Engineer: How does a nanobody grip a helical surface where leucines and valines lie among arginines and a lysine? That is the problem posed by this site on an Actinomycetes anti-sigma factor antagonist.

The target is: MKLTVATTERDDVTIVTVSGEVDVYTAPQLRSALEERIAAGHTAIIVDLQGVGFLDSTGLGVLVGRLKAVKKVDGWLRVVCTNERILRLFGITGLDRVLPIHESVDAALAAGPDDFLEPDVPA

The starting binder is: QLQLVESGGGLVQAGGSLRLSCTASGSAFSMGWFRQGPGKEREFVAVIIPLFDLTYYVDSVKGRFTISRDNAKNTLYLQMNSLKSEDTAVYYCAAVKDLRELEEYWGKGTRVTVSS

Predicted complex (target, then binder):
Amino acid sequence: MKLTVATTERDDVTIVTVSGEVDVYTAPQLRSALEERIAAGHTAIIVDLQGVGFLDSTGLGVLVGRLKAVKKVDGWLRVVCTNERILRLFGITGLDRVLPIHESVDAALAAGPDDFLEPDVPA
Amino acid sequence: QLQLVESGGGLVQAGGSLRLSCTASGSAFSMGWFRQGPGKEREFVAVIIPLFDLTYYVDSVKGRFTISRDNAKNTLYLQMNSLKSEDTAVYYCAAVKDLRELEEYWGKGTRVTVSS
């Protein structure tokens, strides 16, 4: 079980490129990489999952947790994903309505303002 | 195998309220409501993902509908207030039990009719 997490900067945006499988054993590596960038003030983040072949609930939890963290400091987190099975996972769980998902890094860079759903938003 | 049973549908005047229930035979990763109006395709209404403390609503129902869950009873609720004629639909409970098999589970639906 291997996961590669590589970080690059493009203008004021941090691009975190992920390859391999994200599960209970590898998710801490992704979490730590994102936490480190957010703590260092890099709060405009693209998580590129194009190289990810498997993503479980632990991996989804990292993405949602990091999205919530970055929103607290007025940042954003966008996901790039083209894998049909992982896109199906996002769709069936409804997380594609919470996580901004794009077809490419360029599309994610060009995207407009993101919304993040707050828990318990009654009338 | 997860079984979902909806109840609470009925006929109500515009501006009125209804509470839908969906009882599940076990726990699920996510649960939600969809609806299909006359001559329309099934559309998303609301979803709850308890593990992440997340809810999401389609824009047309925000502020009027509230999704909630009773974990002890494995029951999902949809409180529908300020109902409009365009809310007339068969409402379906849907769930994803776990993410390994990517299987959707659906109830048979409960009919809601909103008269003007």

Analyst: The structures and binding outcomes here are all computed, not measured. Numbering is sequential along each chain, with no antibody scheme. Initially, the binder's CDR2 loop lies against target Leu60, Val64 and Leu95, CDR3 covers target Leu89 and Ile92, and CDR1 meets target Thr93.

Engineer: What does the first step, p.Leu54Met/p.Thr55Tyr in the binder's CDR2, do?

Analyst: It is predicted to weaken binding. Leu54 rests against target Val64 and Val98, while Thr55 only grazes the target's tail. The variant has no reliable pose, and neither substitution can be blamed separately.

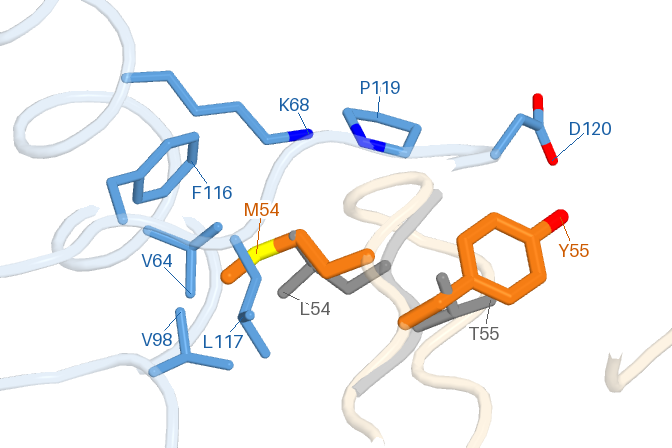
The p.Leu54Met/p.Thr55Tyr variant is overlaid on the earlier pose, with old side chains gray, new ones orange, and target residues including Val64, Val98 and Asp120 blue. Here and below, any dashes link polar atoms that lie close in one sampled model; the text follows the consensus of the predictions, so the two can differ.

Engineer: And p.Ile49Asn, in the same loop?

Analyst: It comes out behind in the prediction. Ile49 contacts target Leu95, and a polar amide probably suits that greasy neighbor poorly, though the variant's placement is uncertain.

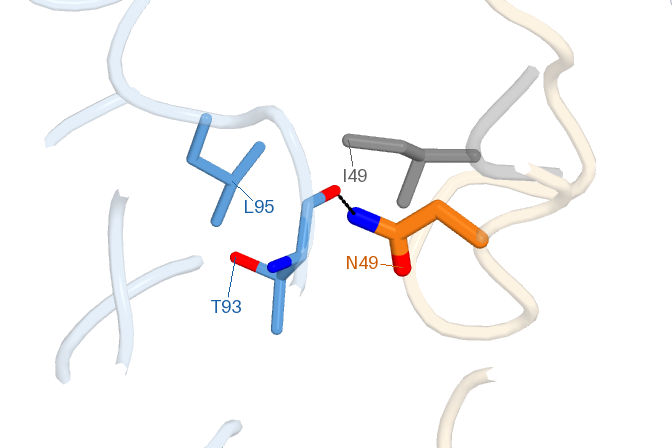
Here p.Ile49Asn appears with target Thr93 and Leu95.

Engineer: What about p.Ser30Asp in CDR1?

Analyst: The modelled interaction gets much weaker. Ser30 brushes target Ile92 and Thr93. Aspartate yields no dependable pose; burying its charge there may be costly.

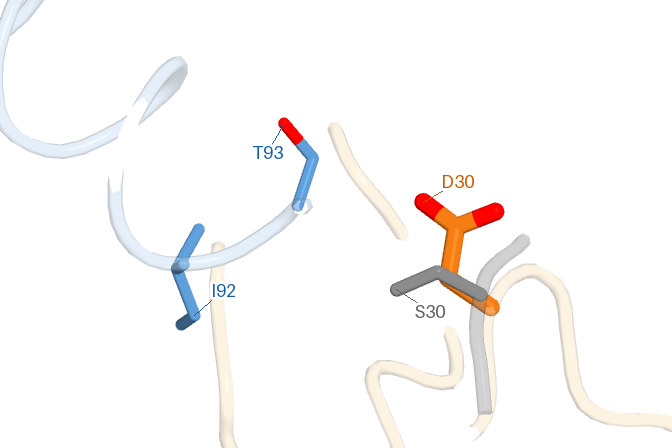
An overlay on the earlier pose shows p.Ser30Asp beside target Ile92 and Thr93.

Engineer: How does p.Leu99Lys in CDR3 fare?

Analyst: It is predicted to be deleterious, so the starting design remains the running best. Leu99 lies against target Ser57 and Leu89. Lysine plausibly disrupts that partly nonpolar contact, but its position is unresolved.

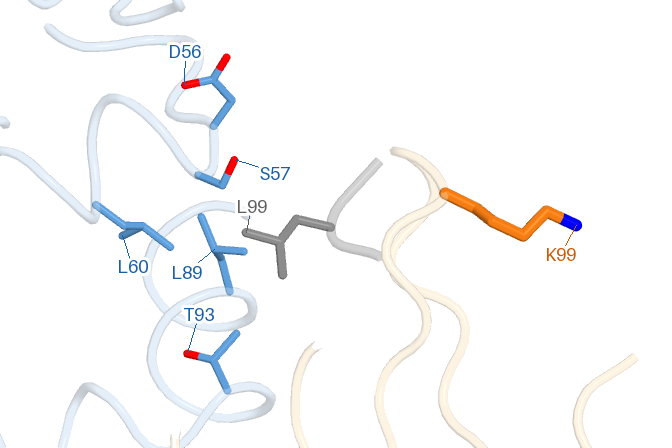
Target Ser57, Leu60 and Leu89 accompany p.Leu99Lys, laid onto the earlier pose.

Engineer: What happens with p.Ser30Asn/p.Ile49Trp?

Analyst: The pair comes out far ahead in the prediction and becomes the running best. Asn30 and Trp49 both hydrogen-bond to the backbone of target Thr93. Where isoleucine met target Leu95, the broad indole spreads across Thr93, Gly94, Leu95 and Val98. These gains apparently outweigh binder Leu54 losing target Val64 and binder Tyr56 losing target Leu117, although neither substitution can take the credit alone.

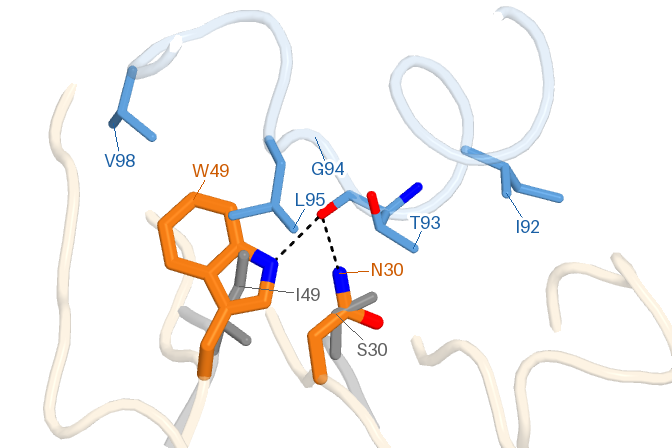
The p.Ser30Asn/p.Ile49Trp pair is shown with target Thr93, Gly94, Leu95 and Val98.

Engineer: From there, what does p.Trp49Asn do?

Analyst: Predicted binding weakens sharply, and no trustworthy pose emerges. Asparagine can donate a hydrogen bond, but presumably cannot replace the ring's coverage of target Leu95 and Val98. It has now trailed both isoleucine and tryptophan here.

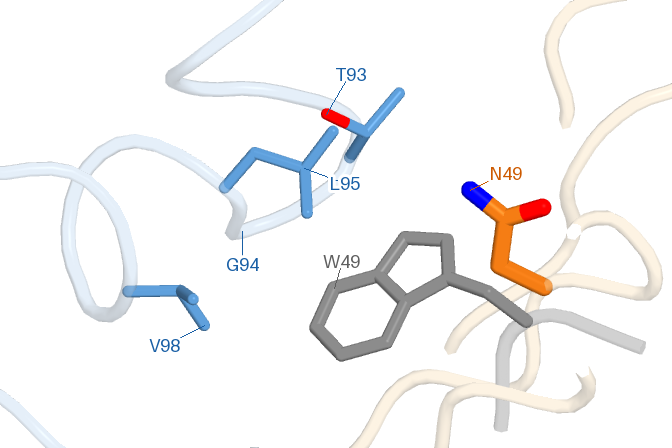
This view shows p.Trp49Asn near target Thr93, Leu95 and Val98.

Engineer: And p.Leu54Asp?

Analyst: It is predicted to be strongly deleterious. In this running best, Leu54 only skims target Val64, Lys68, Leu95 and Val98. Aspartate cannot be placed reliably, but those mostly nonpolar surroundings may disfavor a carboxylate despite the lysine.

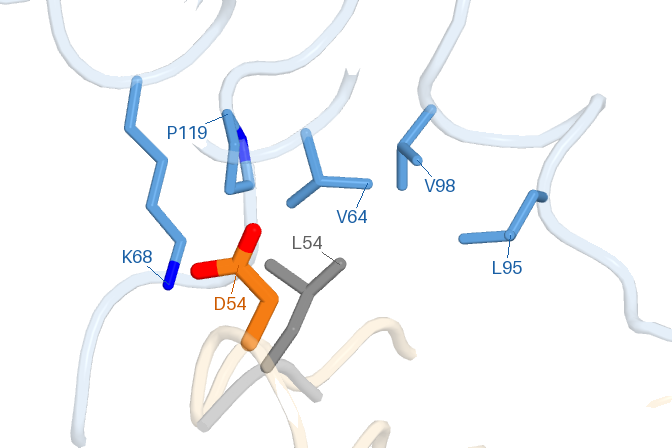
Laid onto the earlier pose, p.Leu54Asp appears among target Val64, Lys68, Leu95 and Val98.

Engineer: What follows from p.Asn30Tyr?

Analyst: It falls far behind in the prediction. Tyrosine leans on target Thr93 but lacks asparagine's hydrogen bond to its backbone, suggesting that bulk is a poor replacement for that bond.

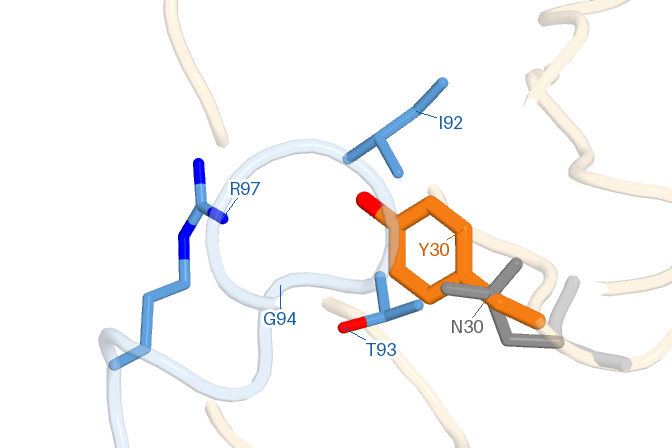
Target Ile92, Thr93 and Gly94 are drawn around p.Asn30Tyr.

Engineer: How about p.Arg100Tyr in CDR3?

Analyst: The modelled interaction gets stronger, and the substitution is carried forward. Arg100 hardly reaches target Phe54 and Arg85, Tyr100 makes no persistent contact, and binder Trp49 loses its packing against target Thr93. The contacts don't explain the gain, though removing a positive charge near target Arg85 might help.

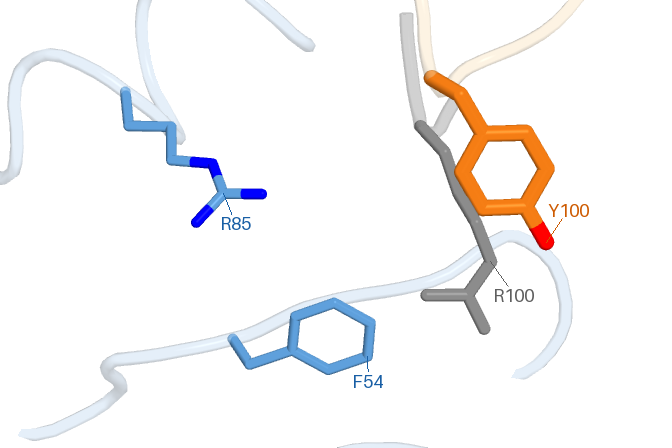
Here p.Arg100Tyr is drawn with target Phe54 and Arg85.

Engineer: And p.Glu104Lys, further along that loop?

Analyst: It is predicted to be beneficial and joins the running best. Both side chains rest on target Ile92, and binder Trp49 regains its packing against target Thr93. The unchanged local contact leaves the benefit of reversing the charge unexplained.

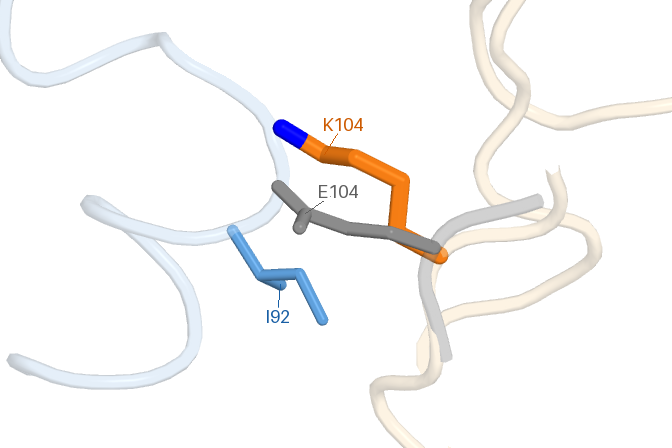
The close-up shows p.Glu104Lys beside target Ile92.

Engineer: What does p.Leu102Ile, also in CDR3, do?

Analyst: It is predicted to weaken binding. Leu102 fits against target Arg88, Leu89 and Ile92. Isoleucine keeps the backbone hydrogen bond to Arg88 but packs only against Ile92, perhaps because branching nearer the backbone fits this helix less well.

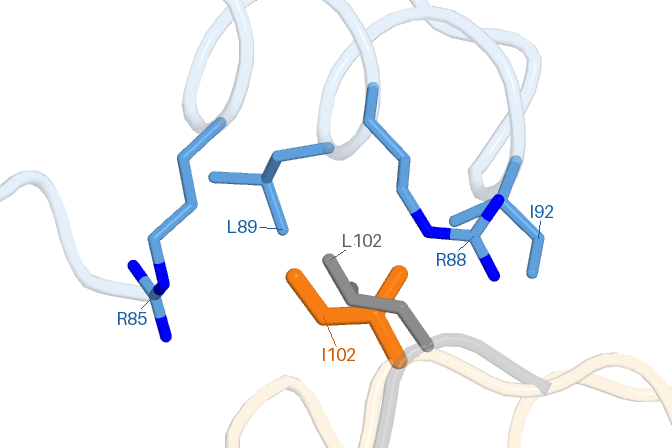
Target Arg88, Leu89 and Ile92 frame p.Leu102Ile.

Engineer: What about p.Leu102Ser/p.Lys104Leu?

Analyst: This step comes out far behind in the prediction. Ser102 merely grazes target Arg88 and Ile92, losing leucine's packing and backbone hydrogen bond, while Leu104 meets target Ile92 as lysine did. That points toward position 102 without isolating it.

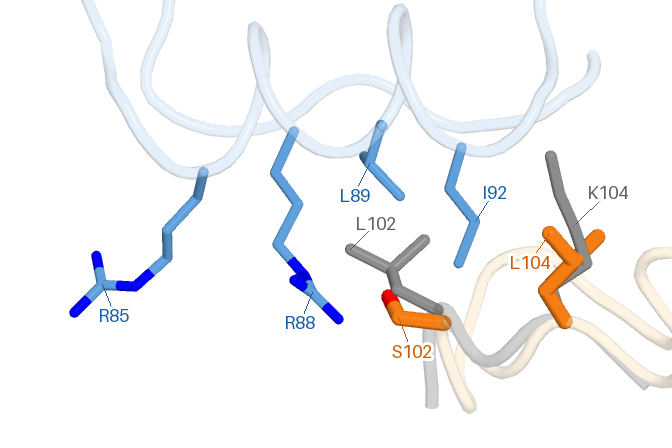
The p.Leu102Ser/p.Lys104Leu pair appears with target Arg88, Leu89 and Ile92.

Engineer: Back in CDR2, how does p.Leu54Ala fare?

Analyst: The modelled interaction weakens. Leu54 now sits against target Lys68 and Val98, whereas alanine scarcely reaches target Lys68 and Asp120. Binder Asn30 gains packing against target Thr93, apparently too little to offset the shortened side chain.

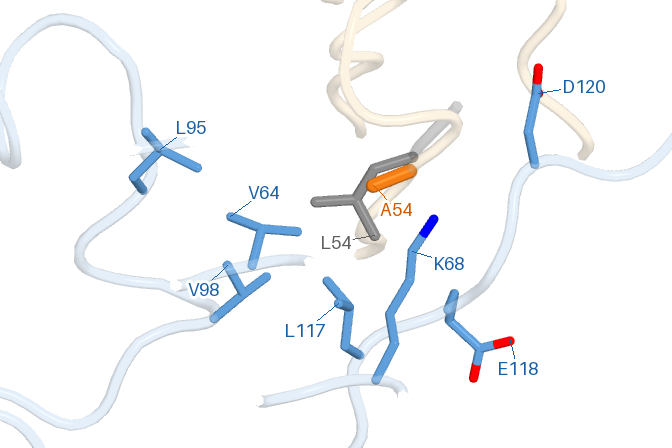
This view places p.Leu54Ala among target Lys68, Val98 and Asp120.

Engineer: And p.Leu102Val/p.Glu103Trp?

Analyst: Together they are predicted to weaken binding greatly. Beforehand, Leu102 covers target Arg88, Leu89 and Ile92, and binder Glu103 just brushes that isoleucine. The variant has no credible pose, so valine's shorter reach, tryptophan's bulk or both could be responsible.

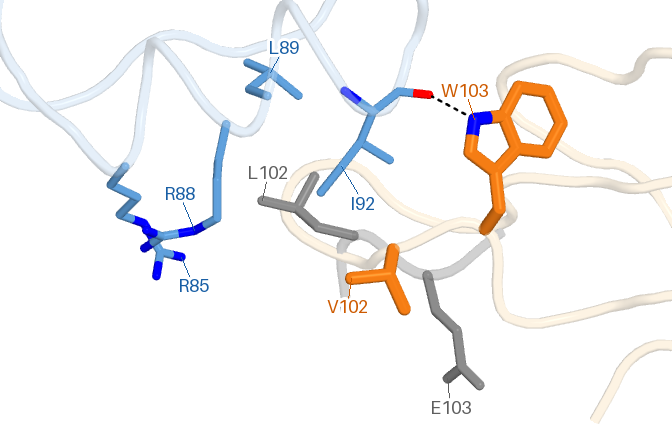
Target Arg85, Arg88, Leu89 and Ile92 are shown with p.Leu102Val/p.Glu103Trp.

Engineer: What comes of p.Phe52Tyr/p.Tyr56Asn, in and beside CDR2?

Analyst: The pair is predicted to be about neutral and is not kept. Tyr52 retains phenylalanine's contacts with target Leu60, Gly61, Val64 and Lys68, loses Leu95, and adds a hydrogen bond to the Ser57 backbone. Asn56 keeps target Val98 but loses Arg97. Elsewhere, binder Phe29 gains target Ser57, and binder Leu102 stops packing against target Arg88. Gains and losses may cancel.

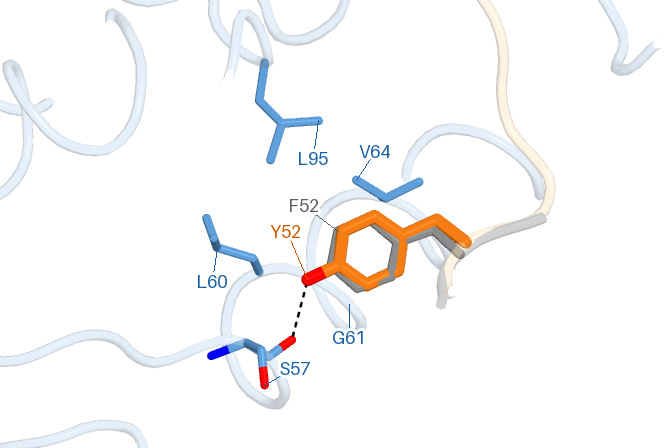
The p.Phe52Tyr substitution is shown with target Ser57, Leu60, Val64 and Leu95.

Engineer: And p.Tyr56Gln by itself?

Analyst: It comes out behind in the prediction. Tyrosine lies against target Arg97 and Val98, which glutamine only skims. A flat ring probably offers them a better surface than a flexible amide.

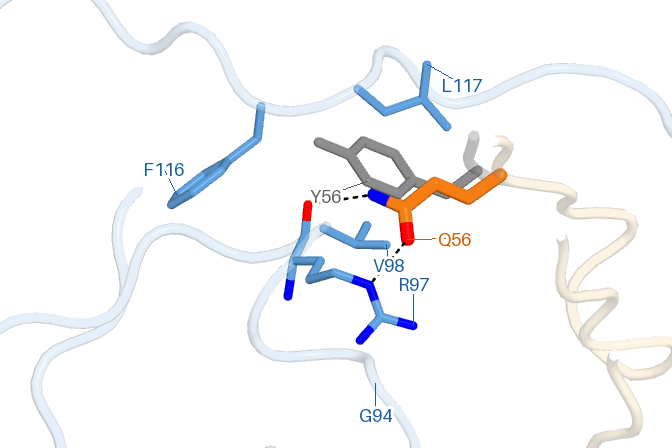
Here p.Tyr56Gln appears near target Arg97 and Val98.

Engineer: What does p.Asn30Lys do?

Analyst: The modelled interaction becomes far weaker. Asn30 hydrogen-bonds to the backbone of target Thr93, and a long, charged lysine may not fit that arrangement, although its pose is uncertain.

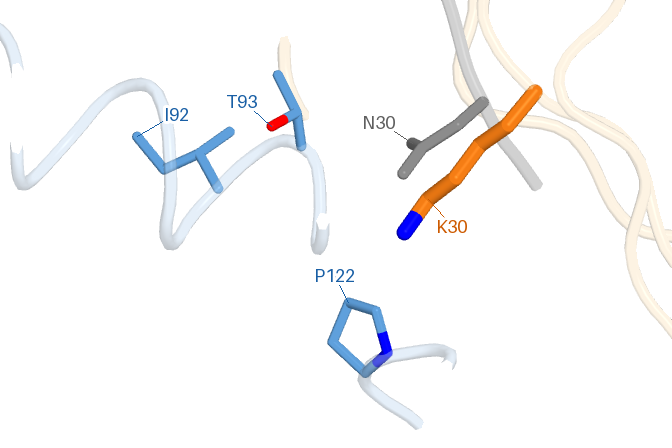
Target Ile92, Thr93 and Pro122 accompany p.Asn30Lys.

Engineer: Which design is best overall?

Analyst: The one carrying p.Ser30Asn/p.Ile49Trp/p.Arg100Tyr/p.Glu104Lys, which is far ahead of the start in the prediction and has a confidently modelled interface.

Its sequence is: QLQLVESGGGLVQAGGSLRLSCTASGSAFNMGWFRQGPGKEREFVAVIWPLFDLTYYVDSVKGRFTISRDNAKNTLYLQMNSLKSEDTAVYYCAAVKDLYELEKYWGKGTRVTVSS

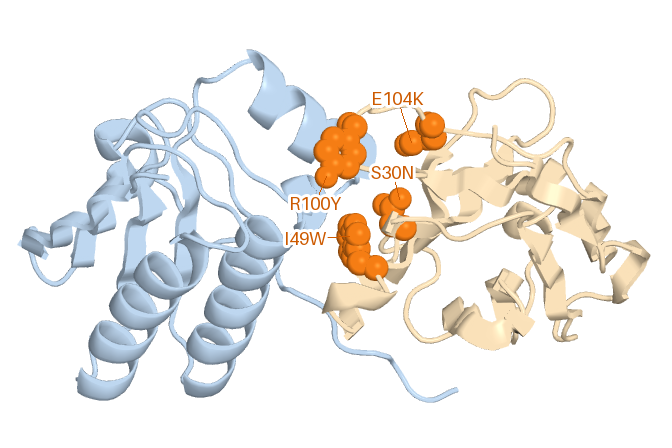
The whole final complex shows the target in pale blue and the binder in pale orange, with side chains that differ from the start as orange spheres.

Engineer: So what does this target want from a binder?

Analyst: The predictions favor hydrogen bonds to the backbone of target Thr93, surrounded by nonpolar packing. That means a small, neutral asparagine at binder position 30 and tryptophan at 49. They also favor leucine at 54 beside target Val98, an aromatic ring at 56 against target Arg97, leucine at 99 by target Ser57, and leucine at 102 across target Arg88, Leu89 and Ile92. Binder Phe52 covers the patch around target Leu60 and Val64, though it is never varied alone. Tyrosine at 100 and lysine at 104 are favored for less clear reasons.

The predictions argue against charge or bulk at 30, a small polar residue at 49, an acid or a shortened side chain at 54, glutamine at 56, lysine at 99, and even a shift in branching at 102.